User: The target is a bacterial putative 4-hydroxy-4-methyl-2-oxoglutarate aldolase.

Target sequence: MEERAMIVINERIEPDVPAELLDRLREIPPATIGHVLHFGFMDPALRPTGRRGFIVCGPAFTVRAMAIDSSVVHKAIDMARPGDVLVIDRNGDEKHACWGEMTSLAAHVKGLAATVVDGPLTDIVEIEDLGYLVFSRGVSPITTRGLAQTGEINTIVQCGGVSVSPGDIILADDNGVLVIKPEQIAMLVEHCEPLARAEPEKRRRLRAGEPLVEISGANRKIAATLAAQRGH

Starting minibinder: MDPEEGLRQFREIVEREDASEEEYEKAYFFAFEQIVKAIKKYNEEHPDDPIEPSDDDNLDELNDIMQEGQEKRERRARR

The two are predicted to dock like this:
């Protein structure tokens, strides 16, 4: 009846992405990419706690922590490197928080960029005071145990409805989390940098009173649709 | 490359009830890559009237197909 203890620990994956390319990617807001790409965005129900007004761009370090057993989460913090983003798959548990003040402090000291947990967290006041960034699906005072019986490190996981492989790039801000395969980054940066570069000028035009409907082209597109509806 | 072929291939994956998440991702990004390469080529050939990167009918169609696929998967999950 009882399942056997099963712990899987795989080596960390350093993605083969030039640092210069990652620096460029971090300057492109996830929402700017979202104008053209709709794949790889985690469920918007995952919300940040702690640090605000941030940009995260770093390799995923994946964890699957099952039920009430969270020993692998603590091991993952130890194995991860500065700049990594912990991505924690809770295997459908929505009730037990595996992340709180002590894990946040350990991750902060380690220099991790953020934690994304597809489940609740606890100690939200303490996390906000610390300023360590955590995305979670709600809060709960019910916690986990250190049983060391189950869990996976650096396997392919599901988080926020997205499949995440170790070494995938996590790009995130206050609006949400985007997962990008390393081989897709160059294409996305090339296509989306012009969109990001155009934003300041569009803001200036709006502040000067230019109508959004003209800046966006919506007026022209609506007019074309209305003309087609008349059947010419 | 060929945006229309990319879109056709992605639509085929969306219609398959047994398509995996990996198959969806690969087909989506194949189509996306074809489309953005075509936009880049067009803009190099027409520097005085470029297509805005976010204002392309093929990108709109790609993401419409994606939305249709998600709705189908949600309906199947409820059965």
């Amino acid at each position: 009846m009882e399942e056997r203890a099963m712990i899987v620990i795989n080596e960390r994956i350093e993605p083969d992405v030039p640092a210069e390319l990652l620096d460029r990617l971090r300057e492109i807001p996830p929402a700017t990419i979202g104008h053209v790409l709709h794949f790889g965005f985690m469920d918007p129900a995952l919300r940040p706690t702690g640090r605000r007004g941030f940009i995260v761009c770093g390799p995923a370090f994946t964890v699957r922590a099952m039920a009430i057993d969270s020993s692998v989460v603590h091991k993952a913090i130890d194995m991860a490197r500065p700049g990594d983003v912990l991505v924690i798959d809770r295997n459908g548990d929505e009730k037990h928080a595996c992340w709180g003040e002590m894990t946040s402090l350990a991750a902060h000291v380690k220099g991790l960029a953020a934690t994304v947990v597809d489940g609740p967290l606890t100690d939200i006041v303490e996390i906000e005071d610390l300023g360590y960034l955590v995305f979670s699906r709600g809060v709960s005072p019910i916690t986990t145990r250190g049983l060391a019986q189950t869990g996976e490190i650096n396997t392919i996981v599901q988080c926020g409805g997205v499949s995440v492989s170790p070494g995938d790039i996590i790009l995130a801000d206050d609006n949400g989390v985007l997962v990008i395969k390393p081989e897709q980054i160059a294409m996305l940066v090339e296509h989306c940098e012009p969109l990001a570069r155009a934003e300041p000028e569009k803001r200036r035009r709006l502040r000067a009173g230019e109508p959004l409907v003209e800046i966006s082209g919506a007026n022209r597109k609506i007019a074309a649709t209305l003309a087609a509806q008349r059947g010419h | 490359m060929d945006p229309e072929e990319g879109l056709r291939q992605f639509r085929e994956i969306v219609e398959r009830e047994d398509a995996s998440e990996e198959e969806y991702e690969k087909a989506y990004f194949f189509a996306f890559e074809q489309i953005v390469k075509a936009i880049k080529k067009y803009n190099e050939e027409h520097p005085d009237d470029p297509i805005e990167p976010s204002d392309d009918d093929n990108l709109d169609e790609l993401n419409d197909i994606m939305q249709e696929g998600q709705e189908k998967r949600e309906r199947r999950a409820r059965r």

All structures and outcomes here are predictions, with no experiment behind them.

What happens with glutamine in place of binder Leu59, which rests against target Val36?

Reply: The edit is predicted to be neutral and is not kept. Gln59 still touches target Val36 and hydrogen-bonds to its backbone, perhaps offsetting contacts lost at target His191 and Leu195.

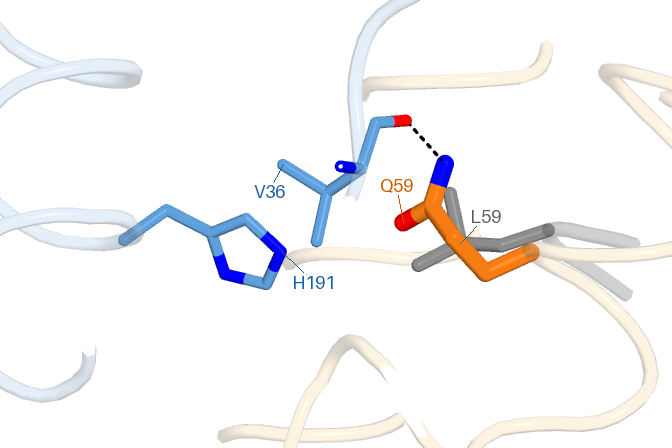
Glutamine (orange) in place of binder Leu59 (gray), with target Val36 and His191 in blue. Only one of the repeated predictions is pictured each time, with dashes for its possible hydrogen bonds; the discussion ignores those that don't recur across predictions.

User: And asparagine in place of that same Leu59?

Reply: It comes out far behind the starting design in the prediction. Asn59 has no lasting contact, and the binder shifts. Since glutamine is tolerated, reach probably matters more here than polarity.

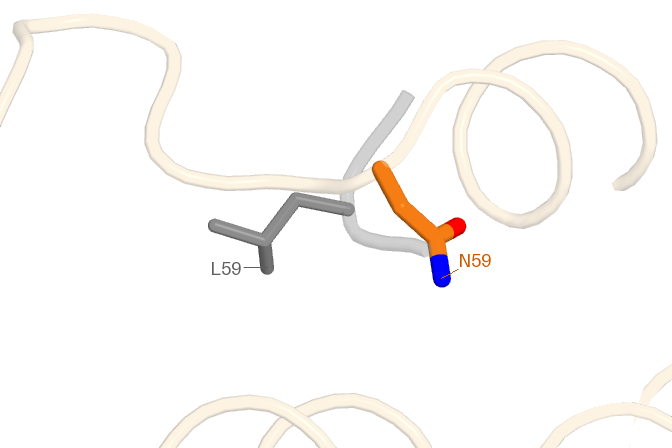
Asparagine in place of binder Leu59, with the old binder overlaid on the new pose.

User: What about glutamine in place of Glu25, leucine in place of Phe29 and isoleucine in place of Leu59? On the target, Glu25 meets Phe39 and Lys181, Phe29 meets Leu37, Phe39 and Gln184, and Leu59 meets Val36.

Reply: This variant is predicted to be strongly deleterious. The binder moves, and the edited positions let go of target Lys181, Leu37 and Val36, respectively. No single edit can be blamed.

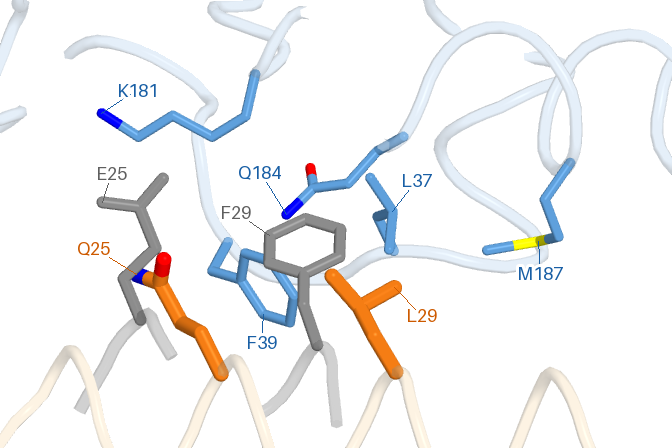
Leucine and glutamine in place of binder Phe29 and Glu25, near target Leu37, Phe39, Lys181 and Gln184.

User: Binder Phe32 lies against target Val36, Leu37, Met187 and Leu188. How does isoleucine in its place fare?

Reply: It falls far behind in the prediction. Ile32 reaches only target Leu37 and Met187, suggesting that it takes a broad ring to span this hydrophobic patch.

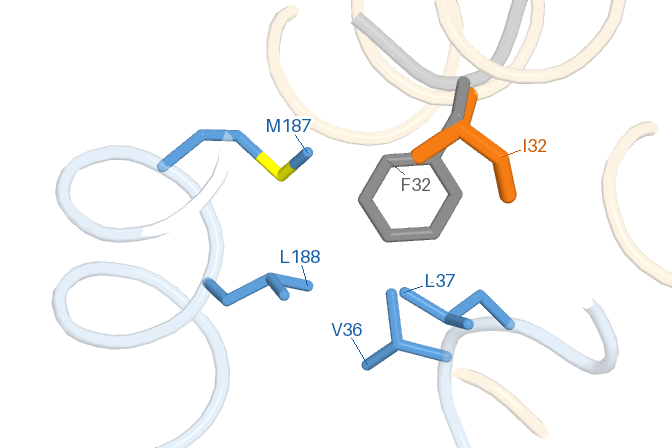
Isoleucine in place of binder Phe32, with target Val36, Leu37, Met187 and Leu188.

User: What about isoleucine in place of the binder's own Val36, which touches target Met187 and His191?

Reply: That is predicted to be deleterious. Ile36 keeps target His191 but loses Met187, while binder Ile39 and Pro53 come away from that histidine. The extra bulk may crowd the site.

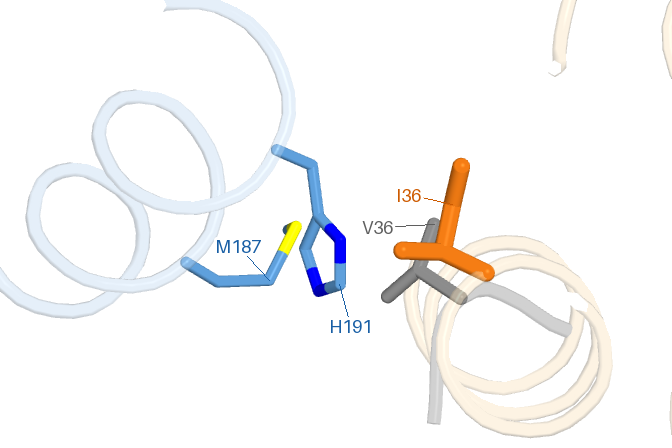
Isoleucine in place of binder Val36, beside target Met187 and His191.

User: And histidine in place of Tyr28 with asparagine in place of Pro53? Tyr28 touches target Leu37 and Phe39 and hydrogen-bonds to the His38 backbone. Pro53 touches target His191 and Leu195, its backbone bonding to His191.

Reply: The pair comes out far behind in the prediction. His28 loses the bond to target His38, Asn53 bonds to the target His191 backbone but leaves Leu195, and the pose changes. Binder Phe29 and Phe32 both slip off target Leu37, which may explain the cost.

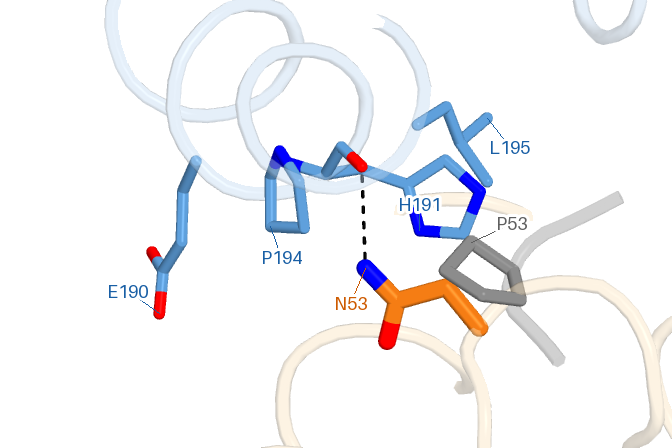
Asparagine in place of binder Pro53, with target Glu190, His191, Pro194 and Leu195.

User: Take histidine in place of Tyr24, phenylalanine in place of Tyr28 and methionine in place of Ile39. Tyr24 grazes target Phe39, Tyr28 sits as before, and Ile39 touches target His191.

Reply: Together they are predicted to be deleterious. His24 finds no stable partner, Phe28 keeps its packing but lacks the hydroxyl that bonds to target His38, and Met39 stays on target His191. Their separate effects are unresolved.

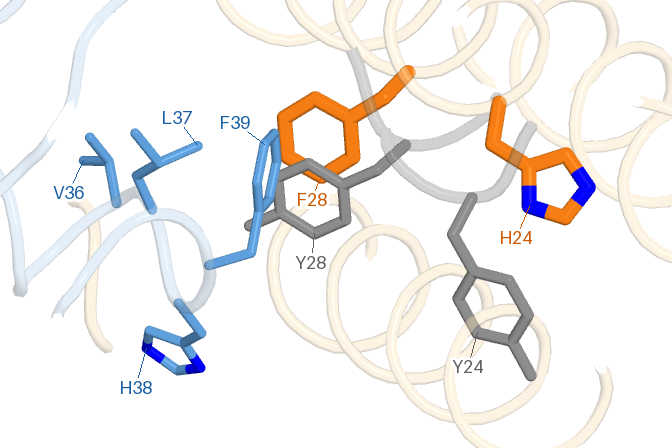
Phenylalanine and histidine in place of binder Tyr28 and Tyr24, near target Leu37, His38 and Phe39.

User: What about isoleucine in place of Phe32, on the hydrophobic patch, plus valine in place of Pro53, by target His191 and Leu195?

Reply: The prediction puts this far behind. Ile32 touches only target Val36, and Val53 meets target His191 without the backbone bond. Losing the ring is costly alone, so it probably contributes here.

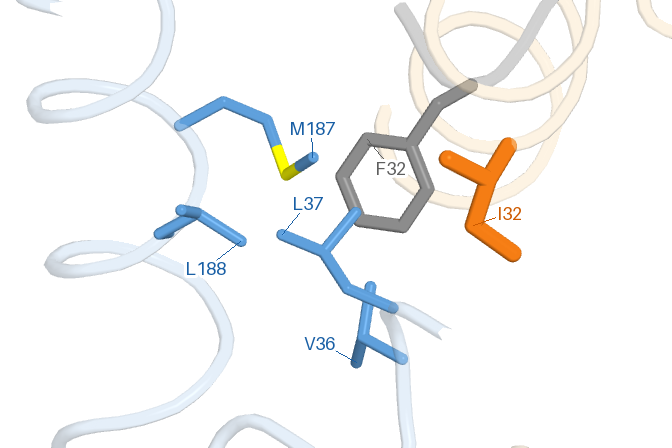
Isoleucine in place of binder Phe32, among target Val36, Leu37, Met187 and Leu188.

User: And histidine in place of Tyr28 with valine in place of Phe29? Both original rings lie on target Leu37 and Phe39.

Reply: This is predicted to be strongly deleterious. No reliable binding arrangement emerges, so contacts cannot explain the result.

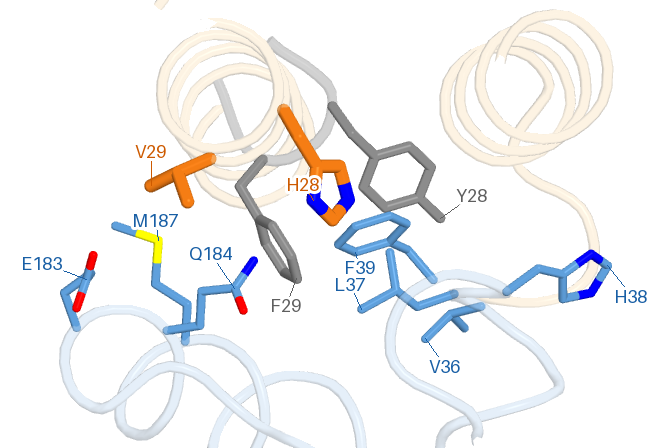
Histidine and valine in place of binder Tyr28 and Phe29, with target Leu37, His38, Phe39 and Gln184.

User: What about phenylalanine in place of Tyr24, which only brushes target Phe39?

Reply: It comes out ahead in the prediction and becomes the best design so far. Phe24 settles against target Phe39, and binder Ser54 picks up target His35. Without its hydroxyl, the ring may better suit a nonpolar neighbor.

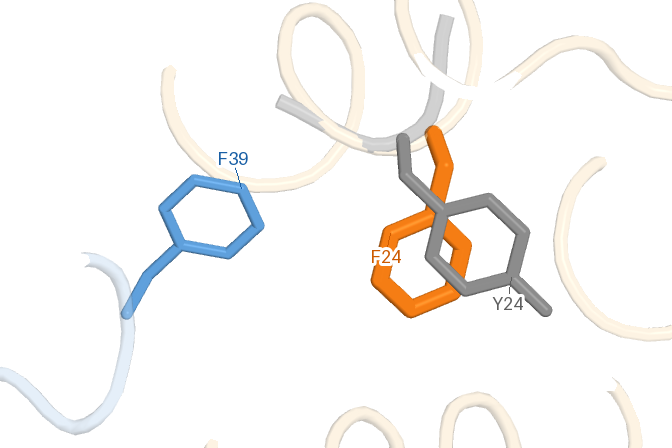
Phenylalanine in place of binder Tyr24, beside target Phe39.

User: Building on that, how does leucine fare in place of Ile39, which leans on target His191?

Reply: It is predicted to be deleterious. Leu39 hardly reaches the histidine, and binder Pro53 loses its backbone bond there. Both isomers are hydrophobic, so shape is the likely difference.

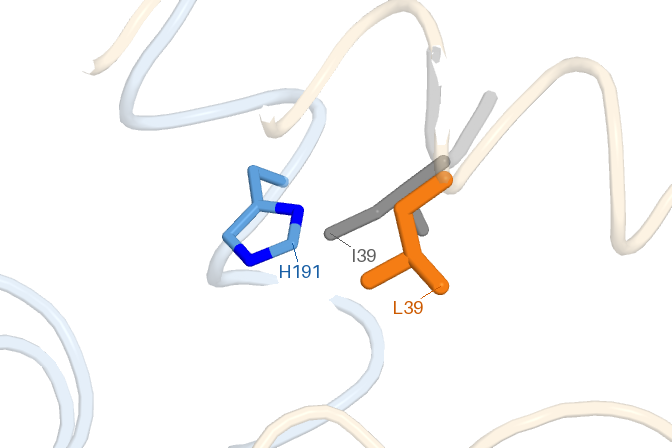
Leucine in place of binder Ile39, beside target His191.

User: Consider tyrosine in place of Phe29, asparagine in place of Glu33 and leucine in place of Lys37. Phe29 touches target Leu37, Phe39 and Gln184, Glu33 touches target Met187, and Lys37 has no consistent partner.

Reply: The combination is predicted to be beneficial, and all three join Phe24 in the best design so far. Tyr29 keeps the old ring's contacts, Asn33 adds a hydrogen bond to target Gln184, and binder Leu37 reaches target Met187, though binder Phe32 leaves it. Uncharged neighbors may suit that methionine, but the credit belongs to the set.

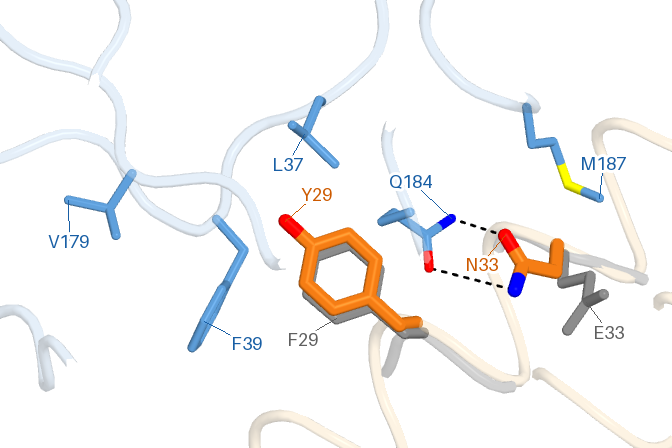
Tyrosine and asparagine in place of binder Phe29 and Glu33, with target Leu37, Phe39, Gln184 and Met187.

User: What about lysine in place of Glu25 and glutamine in place of Asn63? Glu25 now forms a salt bridge with target Lys181 beside Phe39. Asn63 touches target His38 and bonds to the target Val36 backbone.

Reply: In the prediction, this lands far behind the best design so far. Gln63 preserves its contacts, but Lys25 puts a positive charge beside target Lys181. Repulsion is a plausible cause, though that edit is not isolated.

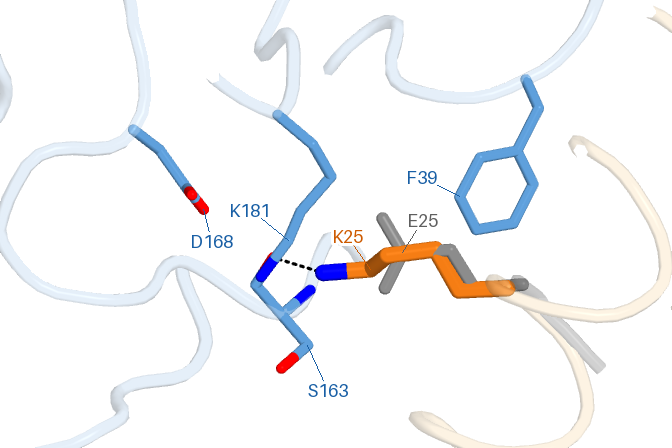
Lysine in place of binder Glu25, near target Phe39, Ser163, Asp168 and Lys181.

User: And lysine in place of Glu21, glutamate in place of binder Leu37 and valine in place of Met66? Glu21 grazes target Gln158 and Ser163, Leu37 touches target Met187, and Met66 covers target His38 and Phe39.

Reply: The variant is predicted to be strongly deleterious. Lys21 hydrogen-bonds to target Gln158 and Glu37 to target His191, but Glu37 also approaches target Glu190, and Val66 scarcely reaches its partners. Repulsion and lost packing may outweigh the new bonds.

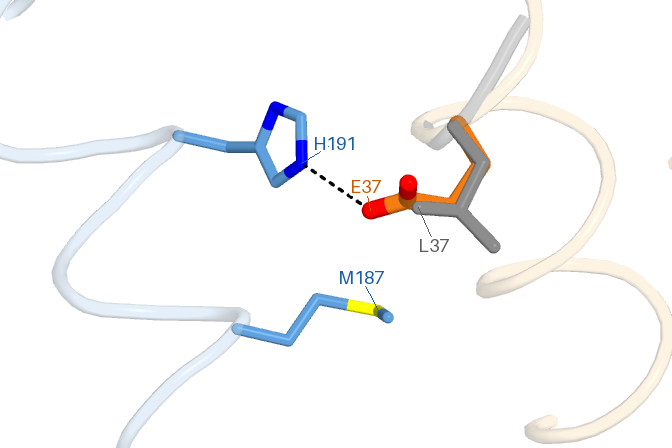
Glutamate in place of binder Leu37, with target Met187 and His191.

User: Take valine in place of Phe24, arginine in place of Tyr29 and tyrosine in place of Pro53. Both old aromatics touch target Phe39, Tyr29 also meets target Leu37 and Gln184, and Pro53 holds target His191 and Leu195.

Reply: It comes out far behind in the prediction. Tyr53 bonds to target Glu190 and touches His191 and Pro194, but Val24 and Arg29 make only glancing contact, and binder Glu25 loses its salt bridge. Uncovering target Phe39 may be part of the cost.

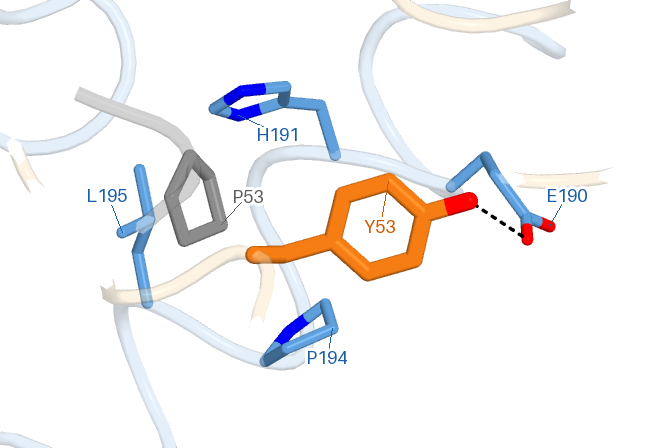
Tyrosine in place of binder Pro53, with target Glu190, His191, Pro194 and Leu195.

User: What about leucine in place of Tyr28 and arginine in place of Pro53? Tyr28 contacts target Leu37, His38 and Phe39, and Pro53 contacts target His191 and Leu195.

Reply: The pair is predicted to be beneficial, and both enter the best design so far. Leu28 retains only target Phe39, while binder Asn63 now bonds to the target His38 backbone. Arg53 keeps proline's contacts, backbone bond included, and adds target Pro194. Its long side chain may offer more packing surface, though neither edit is tested alone.

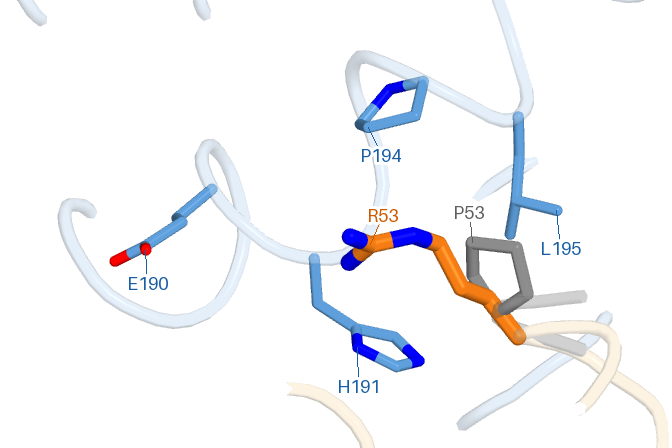
Arginine in place of binder Pro53, with target Glu190, His191, Pro194 and Leu195.

User: And threonine in place of Glu25 with tyrosine in place of Arg53? Glu25 touches target Phe39 and pairs with Lys181, while Arg53 lies along target His191, Pro194 and Leu195.

Reply: The prediction leaves this far behind. Thr25 touches both partners but cannot form a salt bridge, and Tyr53 leaves target His191 to lie on target Val36 and Leu195. Either loss could matter.

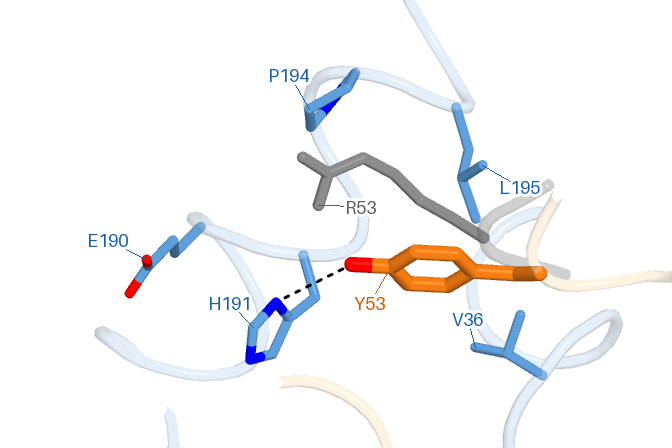
Tyrosine in place of binder Arg53, with target Val36, His191, Pro194 and Leu195.

User: How about asparagine in place of Tyr29, now against target Phe39 and Gln184?

Reply: That is predicted to be deleterious. Asn29 only skims target Glu183 and Gln184, binder Phe24 and Glu25 lose target Phe39, and Glu25 nears the like-charged Glu183. The ring probably helps seat this stretch of helix.

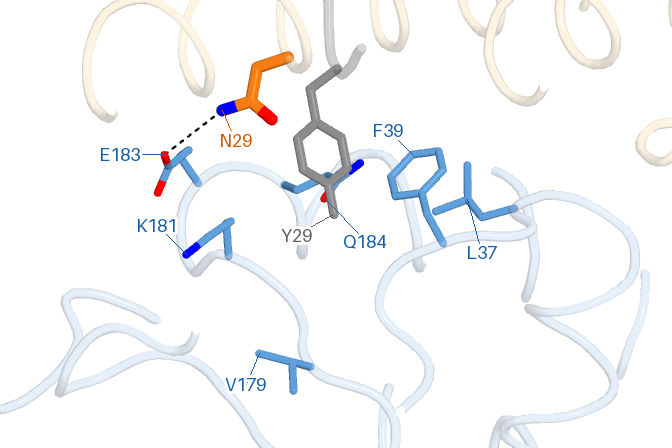
Asparagine in place of binder Tyr29, near target Phe39, Lys181, Glu183 and Gln184.

User: Which design is best overall, and what does this target want?

Reply: The best design is: MDPEEGLRQFREIVEREDASEEEFEKALYFAFNQIVLAIKKYNEEHPDDPIERSDDDNLDELNDIMQEGQEKRERRARR

It carries Phe24, Leu28, Tyr29, Asn33, Leu37 and Arg53, and comes out far ahead of the start in the prediction, with a confidently modelled interface.

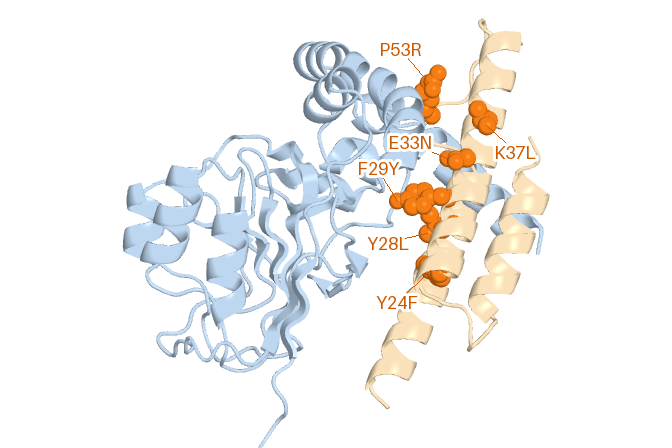
The final complex, with the target pale blue, the binder pale orange and side chains that differ from the start as orange spheres.

The predictions favor a largely hydrophobic face on the binder's second helix. Phe24, Leu28 and an aromatic at 29 gather around target Phe39, while Phe32 spans target Val36, Leu37 and Leu188. Binder Asn33 and Leu37, favored together with Tyr29, cover target Gln184 and Met187. Binder Val36 and Ile39 fit against target His191, where even conservative swaps are disfavored.

Around that face, the favored design pairs opposite charges: binder Glu25, Lys40 and Asp55 with target Lys181, Glu190 and Lys221. In the binder's loop, Arg53 lies along the target helix and keeps a backbone bond to His191. On the binder's third helix, position 59 appears to need enough length to reach target Val36, Asn63 bonds to the target's loop backbone, and Met66 covers target His38 and Phe39.

The predictions argue against removing the rings at binder positions 29 and 32 or shortening 59. Less certainly, since those edits come in combinations, they also disfavor tyrosine at 53 and like charges beside target Lys181 or Glu190.